Side-chain substitutions in a minibinder against a streptococcal ATP-binding protein

The site on this Streptococcus ATP-binding protein mixes nonpolar side chains with charged residues and backbone groups across helices, strands and loops. A binder must cover the nonpolar surface while compensating any polar groups it removes from water. All structures and effects described here come from structure prediction, with no binding measured.

Target sequence: MQIKDFNLKINQQLLLDNVSMSFANQKLNLIIGRNGVGKTLLLDLISDLDHNRPENFHDFPKNSRIIYHSQGLPFIAEATVKDTITLIGDLSEDSAITMEHLPQKIRNNLNKPFGSLSMGERRYLTIWLFLQIERDLYIFDEPFANLDLSVISDILSLFYDKLDQGKQLIITSHQFDFLVPEKTQIIFIEDKQIKFNDSLTAFLAYYHSFGQAFDIQ

Starting minibinder, 69 residues: SAQTERDVEEAFELLRIRRRRPFTPDERRRLEEAARGLIAAWNSGKVDDNLDFKINLALNFMRPYLDER

Folding the sequences together gives this model.
Amino acid sequence: MQIKDFNLKINQQLLLDNVSMSFANQKLNLIIGRNGVGKTLLLDLISDLDHNRPENFHDFPKNSRIIYHSQGLPFIAEATVKDTITLIGDLSEDSAITMEHLPQKIRNNLNKPFGSLSMGERRYLTIWLFLQIERDLYIFDEPFANLDLSVISDILSLFYDKLDQGKQLIITSHQFDFLVPEKTQIIFIEDKQIKFNDSLTAFLAYYHSFGQAFDIQ
Amino acid sequence: SAQTERDVEEAFELLRIRRRRPFTPDERRRLEEAARGLIAAWNSGKVDDNLDFKINLALNFMRPYLDER
């Protein structure tokens, strides 16, 4: 998956200026950058939601082979966890959901209303549900936002299991100190450019830390 | 909006039909029309968080059928 010589404009504002980038197989692809650099707009284009993906986007799966979950977790608060799982199973031919292989965290909450779950419980369940739908590429915008480390660790385990199955993942995050360097690919957006595009291992060797990478003037 | 909520309901109804049988040409046209409405609402950024999630959910399930001809 690669993007070559691409310009991103919105309302006459240039956000990316003739950029090229690559995404790794078998690694968690992490797009990083300050708010407003175009991360969400880039995910929208990669997802090909409106069939308007530029020709500069190479070797991305078709829209029909992509799951894209945007920021935020609004719910059907009144539906139980069980009802929500059943609905997703009923609406998708591609789901691998079985009641026999539910994670214990989900099994413990089956009869609870979705709206009664904690933020961490809701985020984990939502990500787990989308990951049960059989696709080739999974895109999550800010999957770790406002979560404690224990919940983040549980979500990372779901992502690594999908990578081990040969699936592709792209995420954004403002929090990344907990990521495994050899399992992570970085796409660093700053000043309308791709400042860095390699493994997290190489990123840490070059910048020494995430804090120093954002502070390099 | 009321139209966006109708488009979500239309999408879910059509997806339930598709689980049982292939779409008729009219049902495919209805799916494509609902998808255009939902994509437009998604791109506007002017929907509440609950409706935004329903749009995202509907579009993720519709994807396999929007690429067919």

Each round modifies the baseline, the best design so far, which is retained unless a variant surpasses it. Target residues are labelled as such; all others belong to the binder.

Round 1 applies R16W+D49L+N56V, in helices 1 and 3, to the starting design, which has no reliable pose from which to read contacts. The variant underperforms in silico. It cannot be placed reliably either, leaving the decline unexplained.

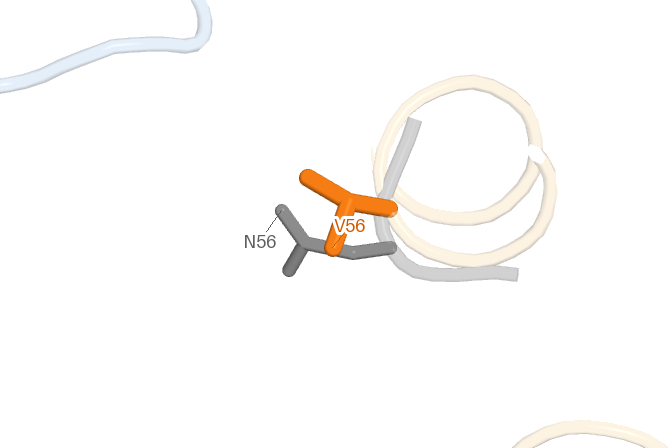
N56V, with the old binder overlaid on the new pose, the old side chain gray and the new orange; target residues, otherwise blue, are too distant to draw. Each close-up shows one of several predicted models, with close polar atoms joined by dashes; a bond that most other predictions lack is treated as absent in the text.

Round 2 tests D49Y+K54I+N60F, replacing polar helix 3 residues whose partners are undefined. This is a poorer predicted binder, and its placement is too uncertain to suggest why.

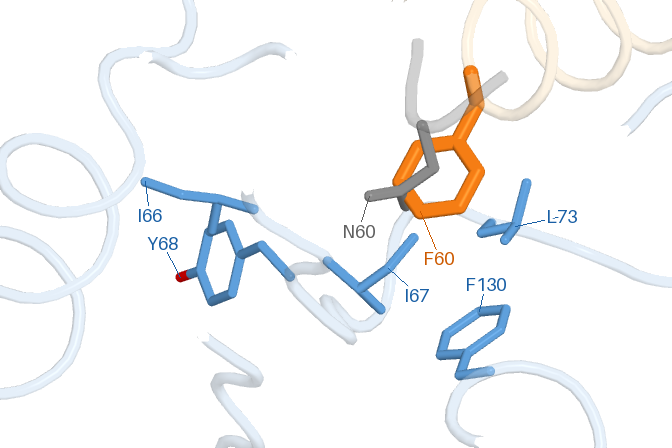
N60F with target I66, I67, Y68, L73 and F130.

Round 3 shortens a helix 3 arginine of unknown contacts with R63A. Predicted binding is about the same, so the baseline stays. A63 is modelled against target N63, without evident benefit.

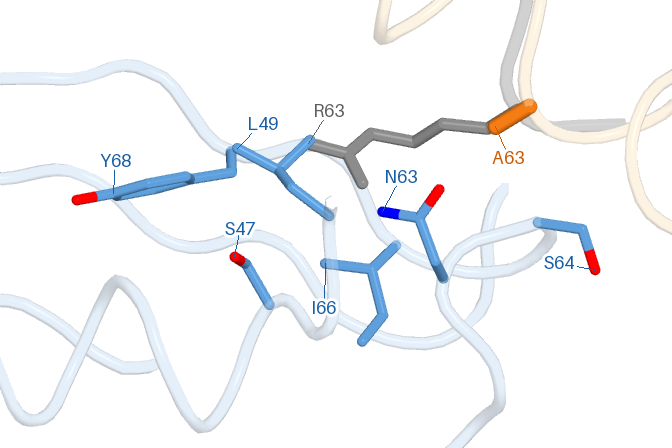
R63A with target S47, L49, N63 and I66.

Round 4 combines N56E+P64A in helix 3, where neither residue has an assigned partner. The result is inferior by the score and offers no dependable pose to interpret.

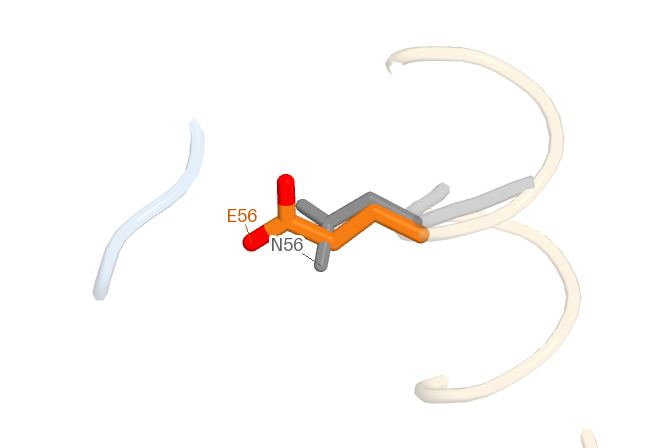
N56E, with the old binder overlaid on the new pose and no target residue near enough to draw.

Round 5 introduces F61M, exchanging a helix 3 aromatic ring, its contacts also undefined, for a flexible thioether. The variant is a far better predicted binder and becomes the baseline. M61 rests against target L91, S92 and I133. Methionine probably adapts to this largely nonpolar patch more easily than a broad, rigid ring.

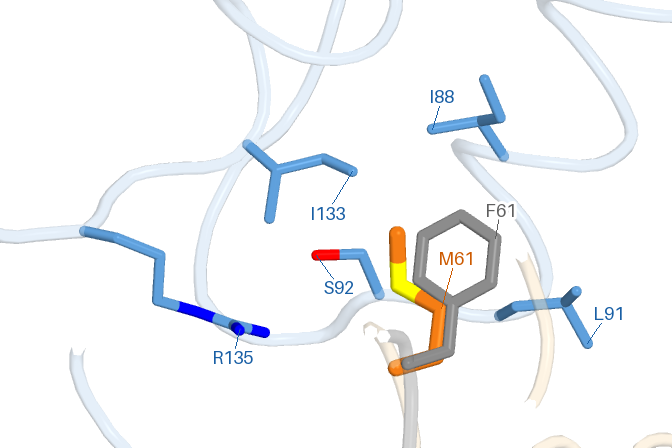
F61M with target I88, L91, S92 and I133.

Round 6 makes P64A alone, removing a proline that lies against target R135. It underperforms heavily in silico, and the pose becomes uncertain. Alanine generally suits helices better, so the proline may supply a particular backbone shape or packing surface.

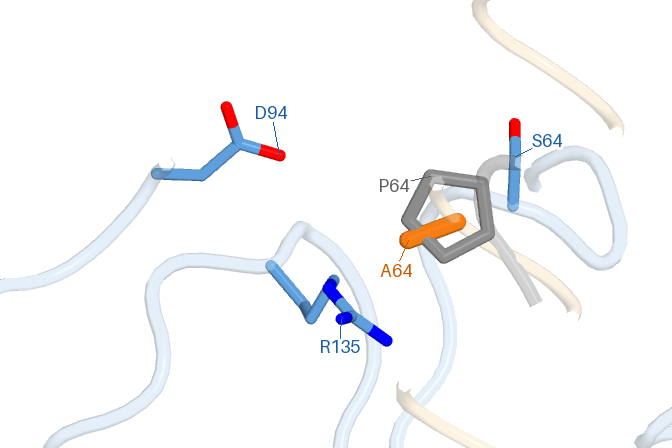
P64A, overlaid on the earlier pose, with target S64, D94 and R135.

Round 7 tests R19T+D52I+N56L. R19, in helix 1, hydrogen-bonds to the backbone of target G89, D90 and S92; in helix 3, D52 touches target P74 and N56 hydrogen-bonds to target S70. The variant is expected to be a much weaker binder and has no reliable placement. Lost hydrogen bonds are a plausible cause, since threonine lacks arginine's reach and leucine's side chain cannot form them.

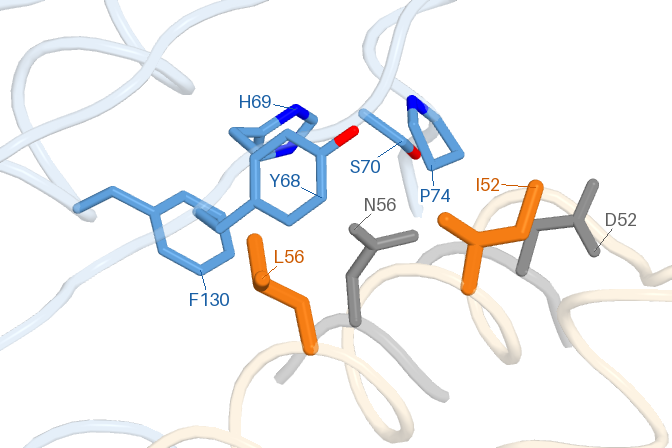
N56L and D52I, overlaid on the earlier pose, with target Y68, H69, S70 and P74.

Round 8 pairs K54E+M61V, changing a lysine beside target I76 and the methionine on target L91, S92 and I133. The variant is about level by the score and is not kept. E54 has no persistent partner, while V61 retains target L91 and S92. The lysine contact thus seems dispensable and a smaller aliphatic residue tolerable at 61, although opposing effects could cancel.

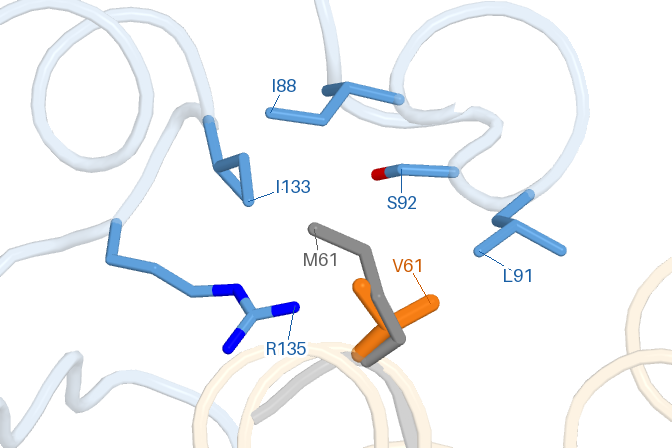
M61V with target I88, L91, S92 and I133.

Round 9 applies F12W+N56S+R63T. F12, in helix 1, contacts target L91, N56 hydrogen-bonds to target S70, and R63 bonds to the backbone of target S47, N63 and I66. This is a far poorer predicted binder. W12 still meets target L91, but S56 only grazes the surface and T63 merely touches target N63. The shorter side chains probably cannot reach their former hydrogen-bond partners, though no substitution is isolated.

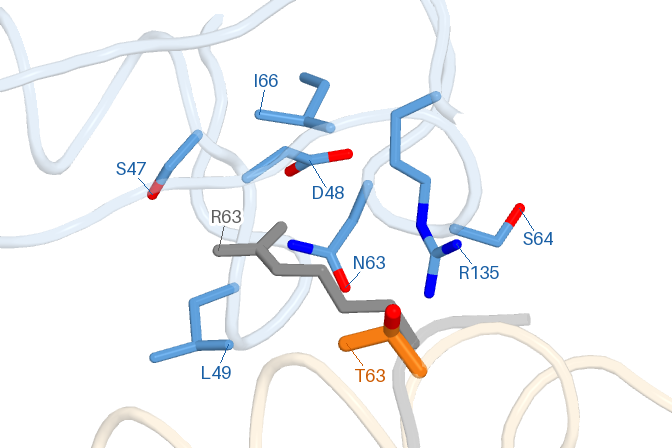
R63T with target S47, L49, N63 and I66.

Round 10 introduces F12I+R16Y+F53M. F12 and R16 both lean on target L91, and F53, in helix 3, sits among target P74, F75, I76 and T84. By the score the variant is greatly inferior, and its pose is unresolved. Lost aromatic packing at 12 or 53, or a poorly accommodated tyrosine at 16, could be responsible.

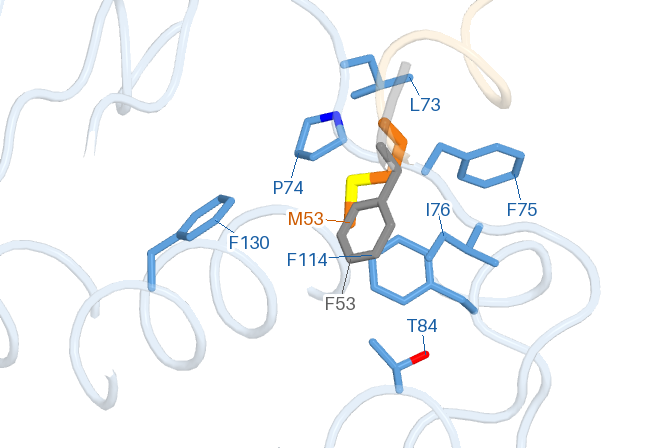
F53M with target P74, F75, I76, T84 and F130.

Round 11 combines N56Q+M61F+R63A, altering the partners of target S70, the target L91 patch and the backbone around target N63, respectively. Much weaker binding is expected. Q56 hydrogen-bonds to target H69 and S70, and F61 adds target I88, but A63 loses the arginine's hydrogen bonds. That loss and the ring disfavored in round 5 probably both contribute; an added contact need not mean a better fit.

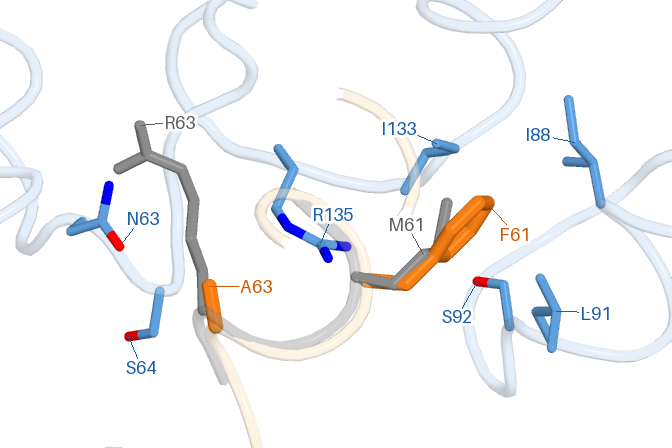
R63A and M61F with target N63, S64, I88, L91 and I133.

Round 12 tests N43R+M61L. N43, in helix 2, has no lasting contact, while M61 meets target L91, S92 and I133. The pair outperforms the baseline in silico and is carried forward. R43 forms salt bridges with target D44 and D50, and L61 keeps target L91 and I133. Nearby, W42 replaces N56 as the hydrogen-bond partner of target S70. Charge pairing plausibly helps, but its share cannot be separated from leucine's.

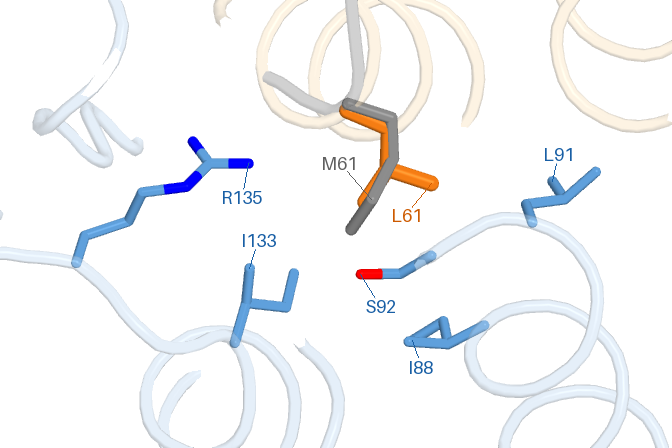
M61L with target I88, L91, S92 and I133.

Round 13 makes L15F+N50M+R63Y. L15, in helix 1, touches target L91; N50, in helix 3, brushes the loop around target F75; and R63 bonds to the target backbone. The variant is a much poorer predicted binder, with no trustworthy pose. Tyrosine is unlikely to reproduce arginine's spread of hydrogen bonds, and added bulk at 15 or 50 may also interfere.

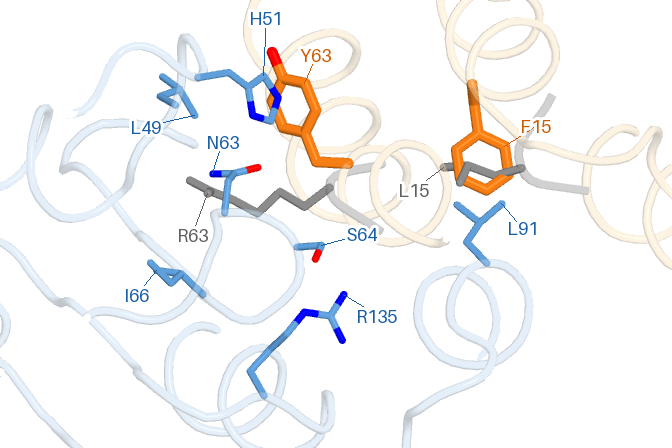
R63Y and L15F with target L49, N63, I66 and L91.

Round 14 applies F12Q+D49R+P64A. F12 covers target L87 and L91, D49 lies against target L73 and F75, and P64 meets target R135. In silico it underperforms by a wide margin, and its placement is uncertain. P64A may suffice to explain this, given round 6, although a polar glutamine facing leucines could add to the cost.

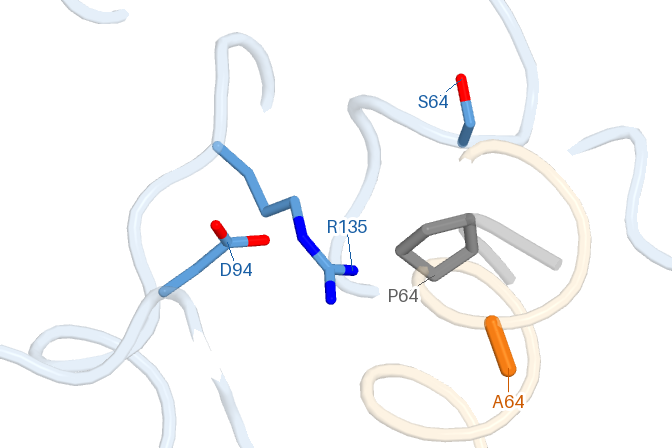
P64A, overlaid on the earlier pose, with target S64, D94 and R135.

Round 15 introduces L15M+W42F+N56Q. L15 contacts target L91; W42, in helix 2, lies on target L49 and Y68 and hydrogen-bonds to target S70; and N56 now touches target H69 and bonds to the backbone of target Y68. The variant is superior by the score and becomes the baseline. M15 and F42 keep their predecessors' packing partners, while Q56 bonds to the backbone of target S70. Elsewhere, L61 gains target I88 and Y65 bonds to the backbone of target L91, although R18 loses a salt bridge with target E93. The interface may settle better as a whole, but no single substitution can be credited.

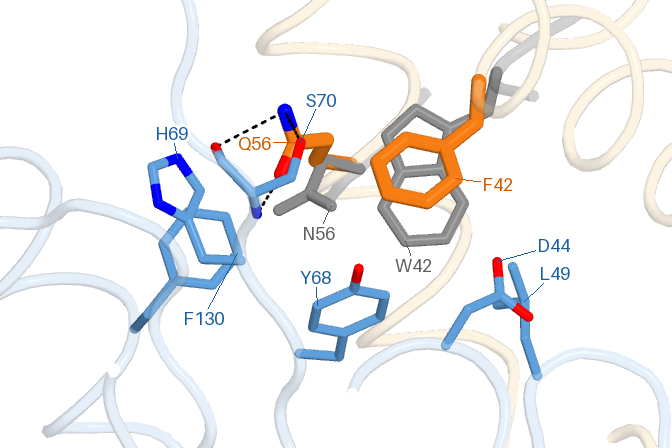
W42F and N56Q with target L49, Y68, H69 and S70.

The best design is this variant, which carries L15M+W42F+N43R+N56Q+F61L relative to the start. It is a far better predicted binder than the start, with a confidently modelled interface.

Final sequence: SAQTERDVEEAFELMRIRRRRPFTPDERRRLEEAARGLIAAFRSGKVDDNLDFKIQLALNLMRPYLDER

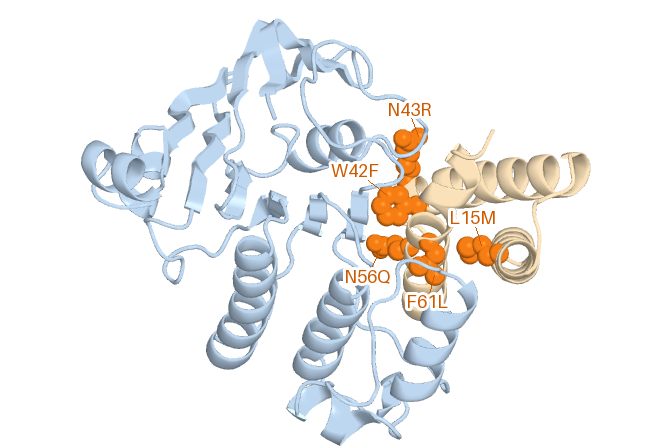
The final complex, with the target pale blue, the binder pale orange and side chains that differ from the start as orange spheres.

The predictions favor an aliphatic side chain, methionine or leucine, at binder position 61, facing target L91 and I133, with valine apparently tolerated. F12 and M15 extend the cover over target L91, F53 lies on target F75 and F130, and F42 meets target L49 and Y68. Proline is preferred at 64, beside target R135.

Around this packing, they favor long polar side chains: R19 and R63 reaching the target backbone, R43 opposite target D44 and D50, and an amide at 56 near target S70. These preferences rest on combined substitutions, and R63A alone is neutral in the poorly placed starting design. The clearest things to avoid are phenylalanine at 61 and alanine at 64, each tested in isolation. Less certainly, the predictions disfavor shortening the hydrogen-bonding side chains or removing the rings at 12 and 53.